# Antibody substitutions against a stress-response A/B barrel protein

The target is a stress-response A/B barrel domain-containing protein from Bacillota, possibly just one domain of it. Its binding site spans helical surfaces and neighbouring strands and loops.

Target sequence: MVKHIVLWKLKKAQSDNAAGIAASLRSRFKALLGIVDGLTAIDVGVNYNGGEYDLCLVADFTDKKAQEAYQTHPEHLKIKELVHQVICGRTSFDYEYTA

Starting antibody Fv: VH: EVQLVESGGGLVQPGGSLRLSCAASGFTISLLIMNWVRQAPGKGLEWVGEIFNLPPSITTHYAESVKGRFTISRDDSKNSLYLQMNSLKTEDTAVYYCARLASGYSLPEGELGAEAPWGQGTTVTVSS VL: DIVMTQTPLSLSVTPGQPASISCKSSQSVLGDGDINFLNWVLQKPGQSPQRLIYEASNRASGVPDRFSGSGSGTDFTLKISRVEAEDVGVYYCMQDYYLSTFGQGTKLEIK

Predicted structure:
């Protein structure tokens, strides 16, 4: 099993709309379930507890190959284009685990 | 192939109203941040405002000089952007451009990043 | 608002000579991953503006390699290694880290 975690910092112009952006992205990312092979769970949350980042994506994959294929999947790339318009910061963390 | 075409400019008296249009072709403006930028005669470029439609969210922002008087809207079925200008002042006299200005966190190769079109502009003259 | 300040506001350059334009922002436009939200735009006489440089140092499609951008954070420079007659126009820096703002412009002329 693989956990994929991404943190996003919104551009200041968009920071007052974190909840709206998160809702749209969550719907779009959840639509990848059943389309992206090996994607088993995905969600987008809004940071409520301070710090530099505004949004978080958390996704689960069956293995590393599934996570790698996700990175270049055409339907994922469409969502990535939307995200890149509104962010000024991004960091990620991937780890393996046993269910 | 990628093109933005502004229209609706003209002569209007102070206090009047005018509606500008921007038609996009060769690309789709839905889900893009779109901007209006103006240039007064003999002056530099001035950002007017932006619109971002990421359903269910719609975000607009305006320069302080036009806030409360100008409204940006869009019609994605017509691939068009609009600027409603009310309570016009002589200092609103300018060429108005619609444009895509976004550049940070490079857009995916071969799609949006190489195209940063500006329209040809439409002239608004506010004079008594 | 992020205020963009260009110097000089006017340049007169002999063809074949270099030119350099400075742009300073009132706040950092540097995002994570060392990405600067800084653009250079050229408006040639009688034309609409066109993008020359994005992310501080990347040339837009079709822009000659005699144009180069550099800098980070708050201090940026556009250089033209050898000015040609077609380079005449007004050069603007513009940031999109926050609500977009433009510098005052630098008019480049051939003497």
């Amino acid at each position: 099993m693989v956990k994929h975690i991404v943190l996003w910092k919104l551009k200041k112009a968009q920071s007052d709309n974190a909840a709206g952006i998160a809702a749209s992205l969550r719907s779009r990312f959840k639509a990848l379930l059943g389309i992206v092979d090996g994607l088993t769970a995905i969600d987008v949350g809004v940071n409520y507890n301070g710090g530099e980042y505004d949004l978080c994506l958390v996704a689960d994959f069956t293995d590393k190959k599934a996570q790698e294929a996700y990175q270049t999947h055409p339907e994922h790339l469409k969502i990535k284009e939307l995200v890149h318009q509104v962010i000024c910061g991004r960091t990620s963390f991937d780890y393996e685990y046993t269910a | 192939e990628v093109q933005l075409v502004e229209s609706g400019g003209g002569l209007v008296q102070p206090g009047g109203s005018l509606r500008l249009s921007c038609a996009a072709s060769g690309f789709t403006i839905s889900l893009l941040i779109m901007n209006w930028v103006r240039q007064a005669p003999g002056k530099g470029l001035e950002w007017v405002g932006e619109i971002f439609n990421l359903p269910p969210s719609i975000t607009t922002h305006y320069a302080e000089s036009v806030k409360g008087r100008f409204t940006i809207s869009r019609d994605d079925s017509k691939n068009s952007l609009y600027l409603q200008m009310n309570s016009l002042k002589t200092e609103d006299t300018a060429v108005y451009y619609c444009a895509r200005l976004a550049s940070g966190y490079s857009l995916p190769e071969g799609e949006l990043g190489a195209e940063a079109p500006w329209g040809q502009g439409t002239t608004v003259t506010v004079s008594s | 608002d992020i205020v963009m300040t260009q110097t000089p506001l006017s340049l007169s350059v002999t063809p074949g000579q270099p030119a350099s334009i400075s742009c300073k922002s009132s706040q950092s436009v540097l995002g994570d991953g060392d990405i600067n939200f800084l653009n250079w735009v050229l408006q040639k006489p009688g034309q609409s503006p066109q993008r020359l440089i994005y992310e501080a140092s990347n040339r837009a499609s079709g822009v000659p390699d005699r144009f180069s951008g550099s800098g980070s954070g708050t201090d940026f420079t556009l250089k033209i290694s050898r000015v040609e007659a077609e380079d005449v126009g007004v050069y603007y820096c513009m940031q999109d880290y926050y609500l977009s703002t433009f510098g005052q412009g630098t008019k480049l002329e051939i003497k």

Antibody residues always carry the label VH or VL; all others belong to the target. Numbering is sequential along each chain rather than following an antibody scheme. All structures and outcomes here are computed predictions, plausible but untested by experiment.

Each step makes one substitution in the parent, the best design so far, which stays the same unless a substitution is carried forward.

## 1. VL p.Phe37Tyr

VL Phe37, in CDR-L1, rests against target Lys11 and Cys88. What does adding a hydroxyl do?

Result: Predicted binding is reduced. The variant cannot be placed reliably on the target, so the structural cause is unclear.

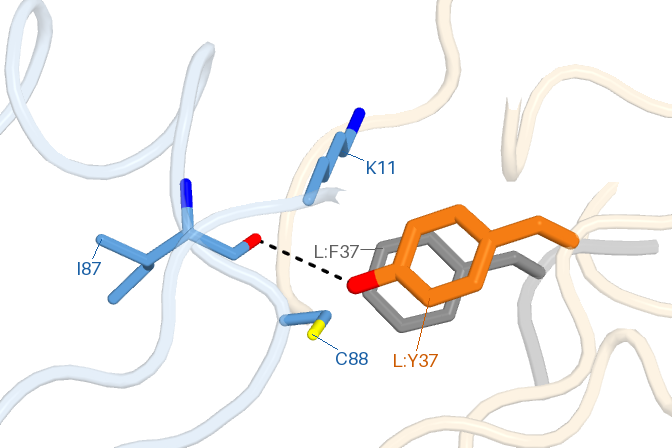
VL p.Phe37Tyr, with the old side chain gray, the new one orange, and target Lys11, Ile87 and Cys88 blue. Each close-up shows one of several predicted models, with close polar atoms joined by dashes; the text follows the consensus of the predictions, so the two can differ.

## 2. VL p.Asp32Thr

In CDR-L1, VL Asp32 touches Gly89 and hydrogen-bonds to Tyr53 and the backbones of Cys88 and Arg90. How does threonine compare?

Result: Predicted binding is essentially unchanged. Threonine loses the Tyr53 and Arg90 bonds but touches Glu52 and Gly89. The backbone-to-backbone bond with Cys88 survives and may matter more than the side chain.

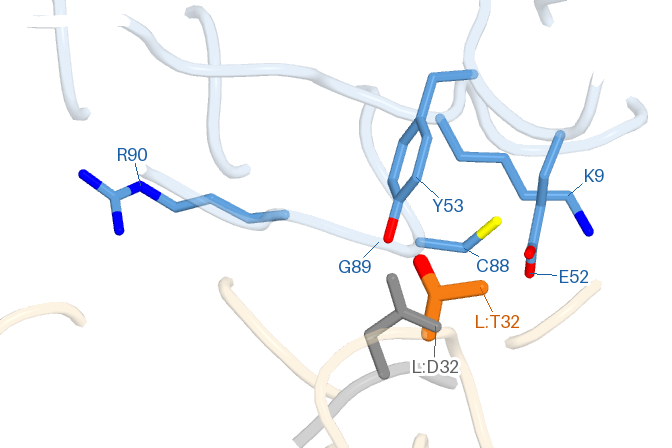
VL p.Asp32Thr beside target Glu52, Tyr53, Cys88, Gly89 and Arg90.

## 3. VH p.Tyr105Asn

VH Tyr105, in CDR-H3, lies across His84, Ile87, Cys88 and Gly89, hydrogen-bonding to the Cys88 backbone. What happens with asparagine?

Result: The variant is predicted to bind worse. Asparagine makes no lasting contact, probably because it is too short to span this surface.

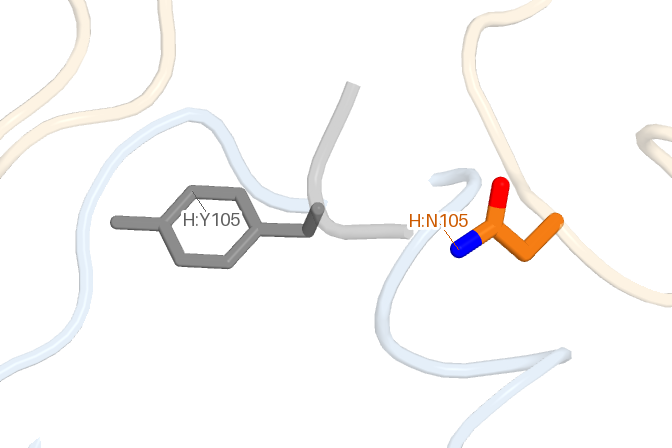
VH p.Tyr105Asn, with the parent overlaid on the new pose.

## 4. VH p.Glu111Phe

VH Glu111, in CDR-H3, has no consistent target contact. What follows when phenylalanine replaces it?

Result: The substitution is expected to enhance affinity greatly and is carried forward. The ring lies against Glu81 and Gln85, and VH Leu107 also reaches Glu81. Both the added packing and the removal of a negative charge near Glu81 may contribute.

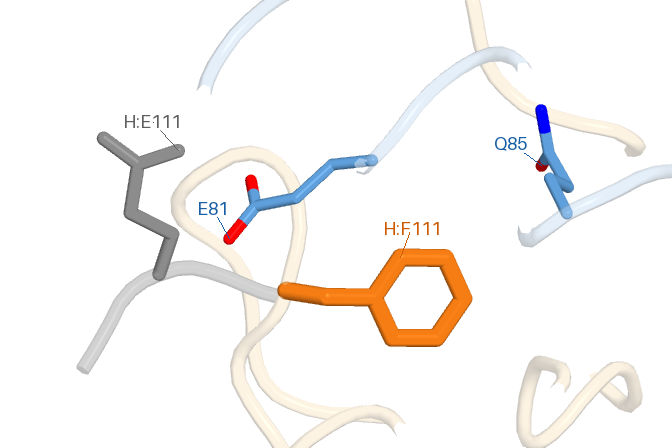
VH p.Glu111Phe near target Glu81 and Gln85, with the parent overlaid on the new pose.

## 5. VH p.Tyr105Leu

VH Tyr105 now bonds to His84 through its backbone while covering His84 and Ile87 through Gly89. How does leucine fare?

Result: Leucine is predicted to destabilize the complex severely. It touches His84 and Ile87 but loses Cys88, Gly89 and the hydrogen bonds, suggesting that hydrophobicity alone cannot replace the ring.

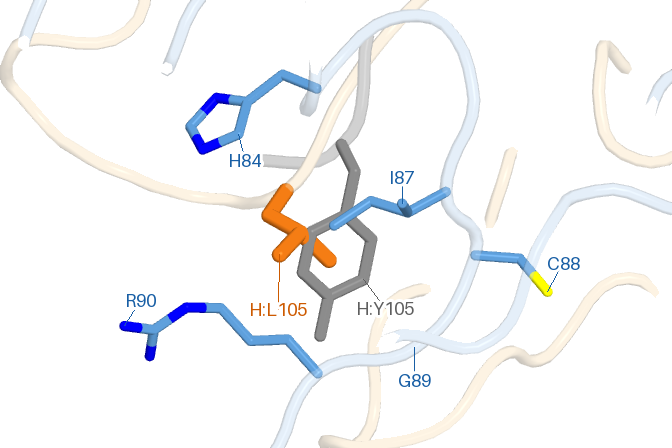
VH p.Tyr105Leu with target His84, Ile87, Cys88 and Gly89.

## 6. VH p.Gly104Leu

VH Gly104, in CDR-H3, only grazes His84 and Gln85. What does a leucine side chain do here?

Result: Predicted binding is improved, and this variant becomes the parent. Leucine nestles against Glu81, His84 and Gln85, probably filling empty space. Nearby contacts rearrange: VH Arg100 gains a salt bridge to Glu81, and VH Leu107 trades Glu81 for Lys80.

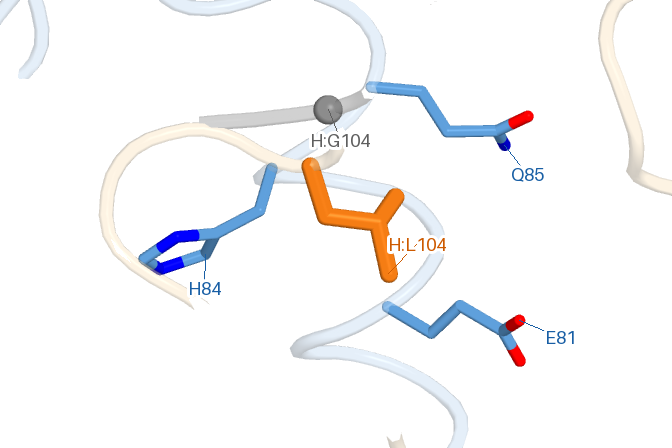
VH p.Gly104Leu with target Glu81, His84 and Gln85.

## 7. VL p.Tyr98Ser

In CDR-L3, VL Tyr98 touches the target loop at Lys12 and Ala13. What if it shrinks to serine?

Result: The change is predicted to be harmless, without clear benefit. Serine keeps only the Lys12 contact, but new hydrogen bonds from other antibody residues to Lys11 and Lys12 may compensate.

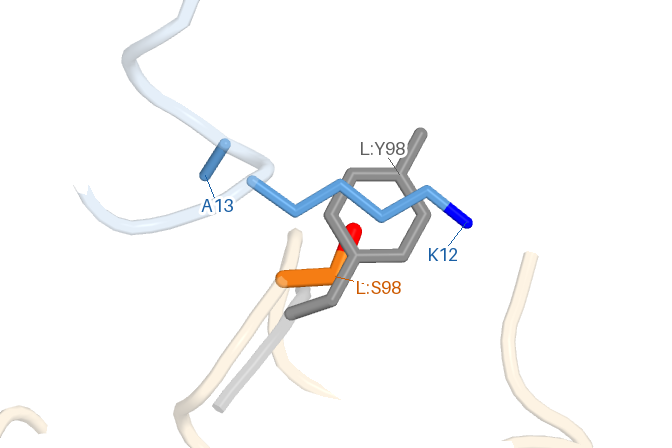
VL p.Tyr98Ser beside target Lys12 and Ala13.

## 8. VH p.Tyr105Leu

With VH Leu104 beside it, VH Tyr105 still bonds to His84 and covers Ile87 through Gly89. How does leucine fare in this setting?

Result: Predicted binding is again sharply reduced. The new leucine holds no stable contact, and VH Leu104 loses Glu81 and Gln85. Tyrosine may therefore help position the surrounding loop.

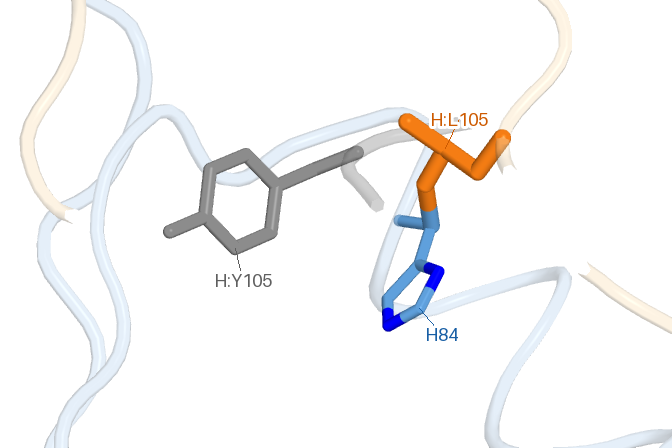
VH p.Tyr105Leu near target His84, with the parent overlaid on the new pose.

## 9. VH p.Phe111Tyr

VH Phe111 now sits against Leu77, Lys80 and Glu81 on a target helix. Does a hydroxyl make a difference?

Result: Expected affinity stays about the same. Tyrosine hydrogen-bonds to the Leu77 backbone and still touches Leu77 and Glu81, but loses Lys80. The gains and losses apparently balance.

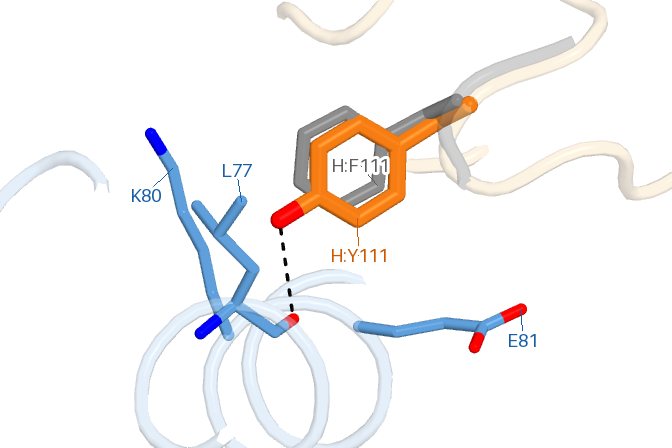
VH p.Phe111Tyr with target Leu77, Lys80 and Glu81.

## 10. VH p.Leu54Trp

VH Leu54, in CDR-H2, meets the helical residues Ile21, Ser24 and Leu82. What is the effect of bulky tryptophan?

Result: The variant is predicted to bind about as well as the parent. Tryptophan contacts Ile21, Leu25, Leu82 and Val86, while VH Phe52 exchanges Leu82 for Ile21. Hydrophobic packing seems to be redistributed with little net gain.

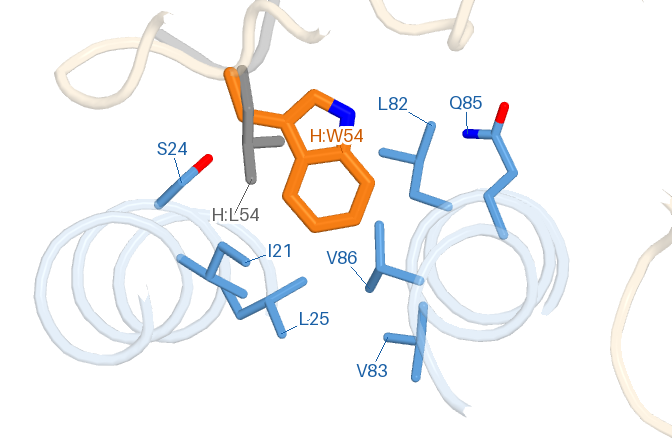
VH p.Leu54Trp among target Ile21, Ser24, Leu25, Leu82 and Val86.

## 11. VH p.Tyr105Gln

VH Tyr105 links the helical His84 to the stretch from Ile87 to Gly89. How does flexible, polar glutamine compare?

Result: Glutamine is expected to reduce affinity greatly. It hydrogen-bonds to His84 but leaves that stretch uncovered, and VH Leu104 loses its packing. Hydrogen bonding apparently cannot stand in for the broad ring.

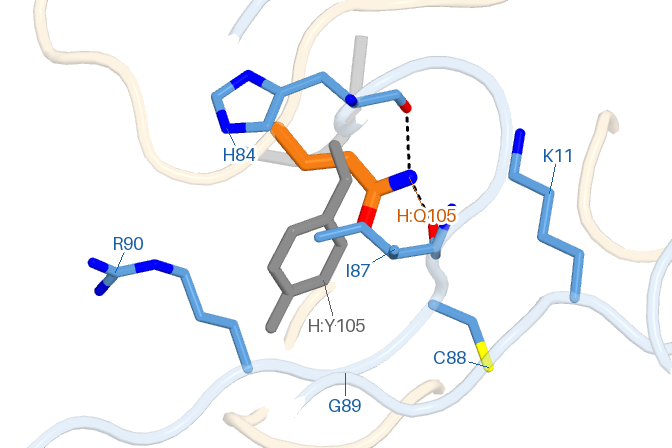
VH p.Tyr105Gln with target His84, Ile87, Cys88 and Gly89.

## 12. VL p.Tyr98Trp

VL Tyr98 lies against Lys12 and Ala13. What happens with a larger ring?

Result: Predicted binding barely moves. Tryptophan touches the same residues. Taken with the serine variant, this suggests that size matters little here.

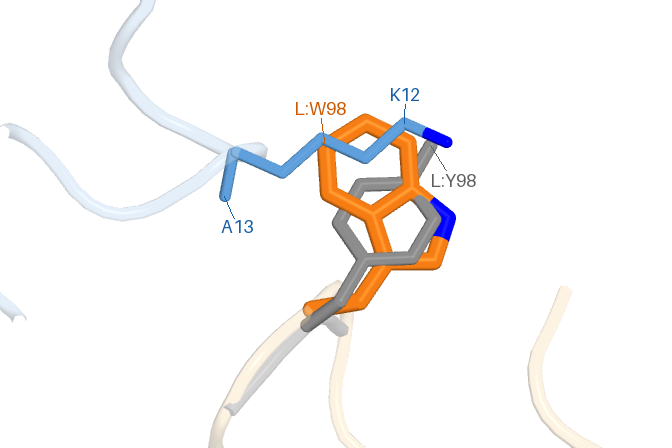
VL p.Tyr98Trp beside target Lys12 and Ala13.

## 13. VL p.Tyr97Phe

VL Tyr97, in CDR-L3, leans on Cys88. What does removing its hydroxyl do?

Result: The substitution is predicted to be neutral. Phenylalanine preserves the Cys88 contact, so the hydroxyl appears dispensable.

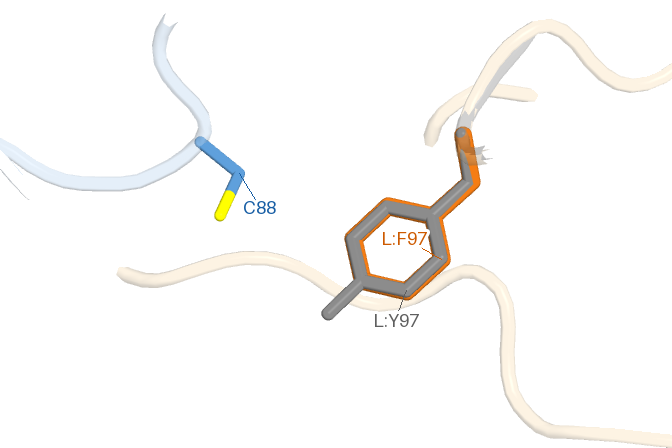
VL p.Tyr97Phe beside target Cys88.

## 14. VH p.Leu107Ser

In CDR-H3, VH Leu107 rests on Lys80 and His84. How does small, polar serine fare?

Result: Serine is predicted to be very harmful. It only brushes those residues, and more distant contacts with Ala13, Ser24 and Leu82 are lost. Leucine's nonpolar bulk probably helps seat the antibody on the helix.

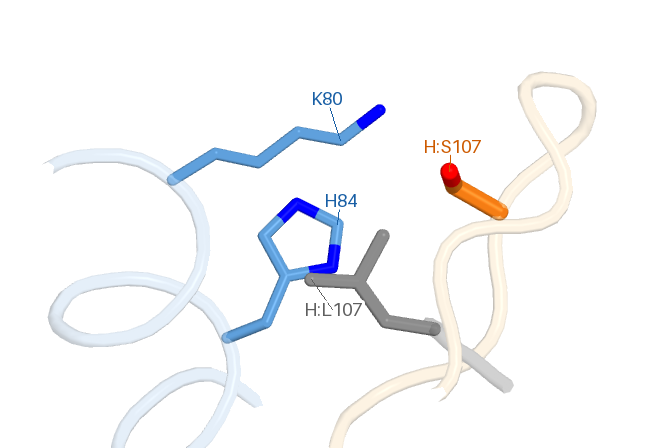
VH p.Leu107Ser near target Lys80 and His84, with the parent overlaid on the new pose.

## 15. VH p.Leu54Tyr

VH Leu54 contacts Ile21, Ser24 and Leu82. What changes with tyrosine?

Result: Predicted binding is roughly unchanged. Tyrosine keeps Ile21 and Ser24 and swaps Leu82 for Gly20. This patch seems to accommodate several large side chains.

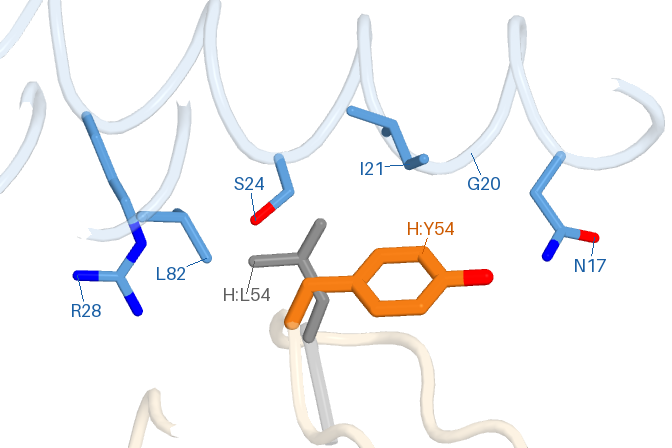
VH p.Leu54Tyr with target Gly20, Ile21, Ser24 and Leu82.

## 16. VL p.Tyr97Leu

VL Tyr97 touches only Cys88. What happens when branched leucine replaces its ring?

Result: Leucine is predicted to stabilize the complex and is kept. It retains Cys88, adds Lys11 and Lys12, and forms backbone-to-backbone hydrogen bonds with Lys12 and Ala13. Neighbouring contacts shift, including a new bond from VH Glu50 to Gln14. Leucine may let the backbones approach more closely than either aromatic ring allows.

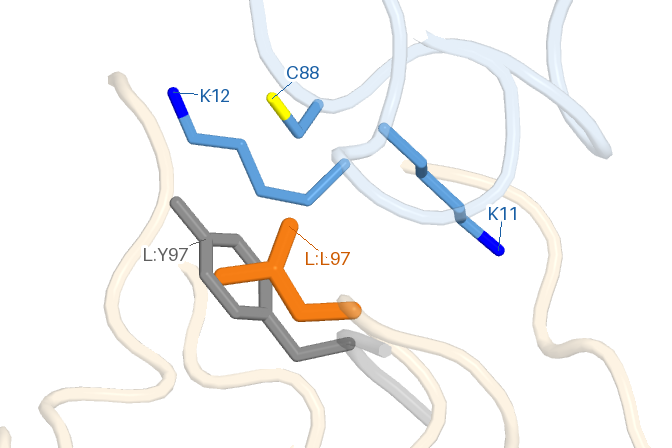
VL p.Tyr97Leu with target Lys11, Lys12 and Cys88.

## The best design and what the target favors

The best design carries VH p.Gly104Leu/p.Glu111Phe and VL p.Tyr97Leu. It is predicted to bind far better than the start, with a confidently modelled interface.

Final sequence: VH: EVQLVESGGGLVQPGGSLRLSCAASGFTISLLIMNWVRQAPGKGLEWVGEIFNLPPSITTHYAESVKGRFTISRDDSKNSLYLQMNSLKTEDTAVYYCARLASLYSLPEGFLGAEAPWGQGTTVTVSS VL: DIVMTQTPLSLSVTPGQPASISCKSSQSVLGDGDINFLNWVLQKPGQSPQRLIYEASNRASGVPDRFSGSGSGTDFTLKISRVEAEDVGVYYCMQDLYLSTFGQGTKLEIK

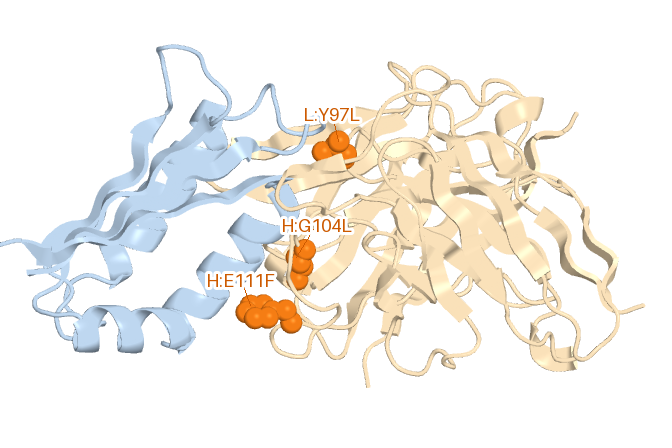
The whole final complex, with the target pale blue, the antibody pale orange and the substituted side chains as orange spheres.

The predictions favor substantial nonpolar side chains along the target helix from Leu77 to Gln85: leucine at VH 104 and VH 107, and phenylalanine or tyrosine at VH 111. Although largely polar, this helix offers side-chain carbon surfaces for packing. VH 105 favors tyrosine, spanning Ile87 through Gly89, over every alternative tried.

At the target loop from Lys11 to Ala13, the predictions favor leucine at VL 97, with its backbone hydrogen bonds, and phenylalanine at VL 37. There is more freedom at VH 54, VL 32 and VL 98, where the tested substitutions make little predicted difference.

The models argue against asparagine, leucine or glutamine at VH 105, serine at VH 107, glutamate at VH 111 and, with less structural evidence, tyrosine at VL 37.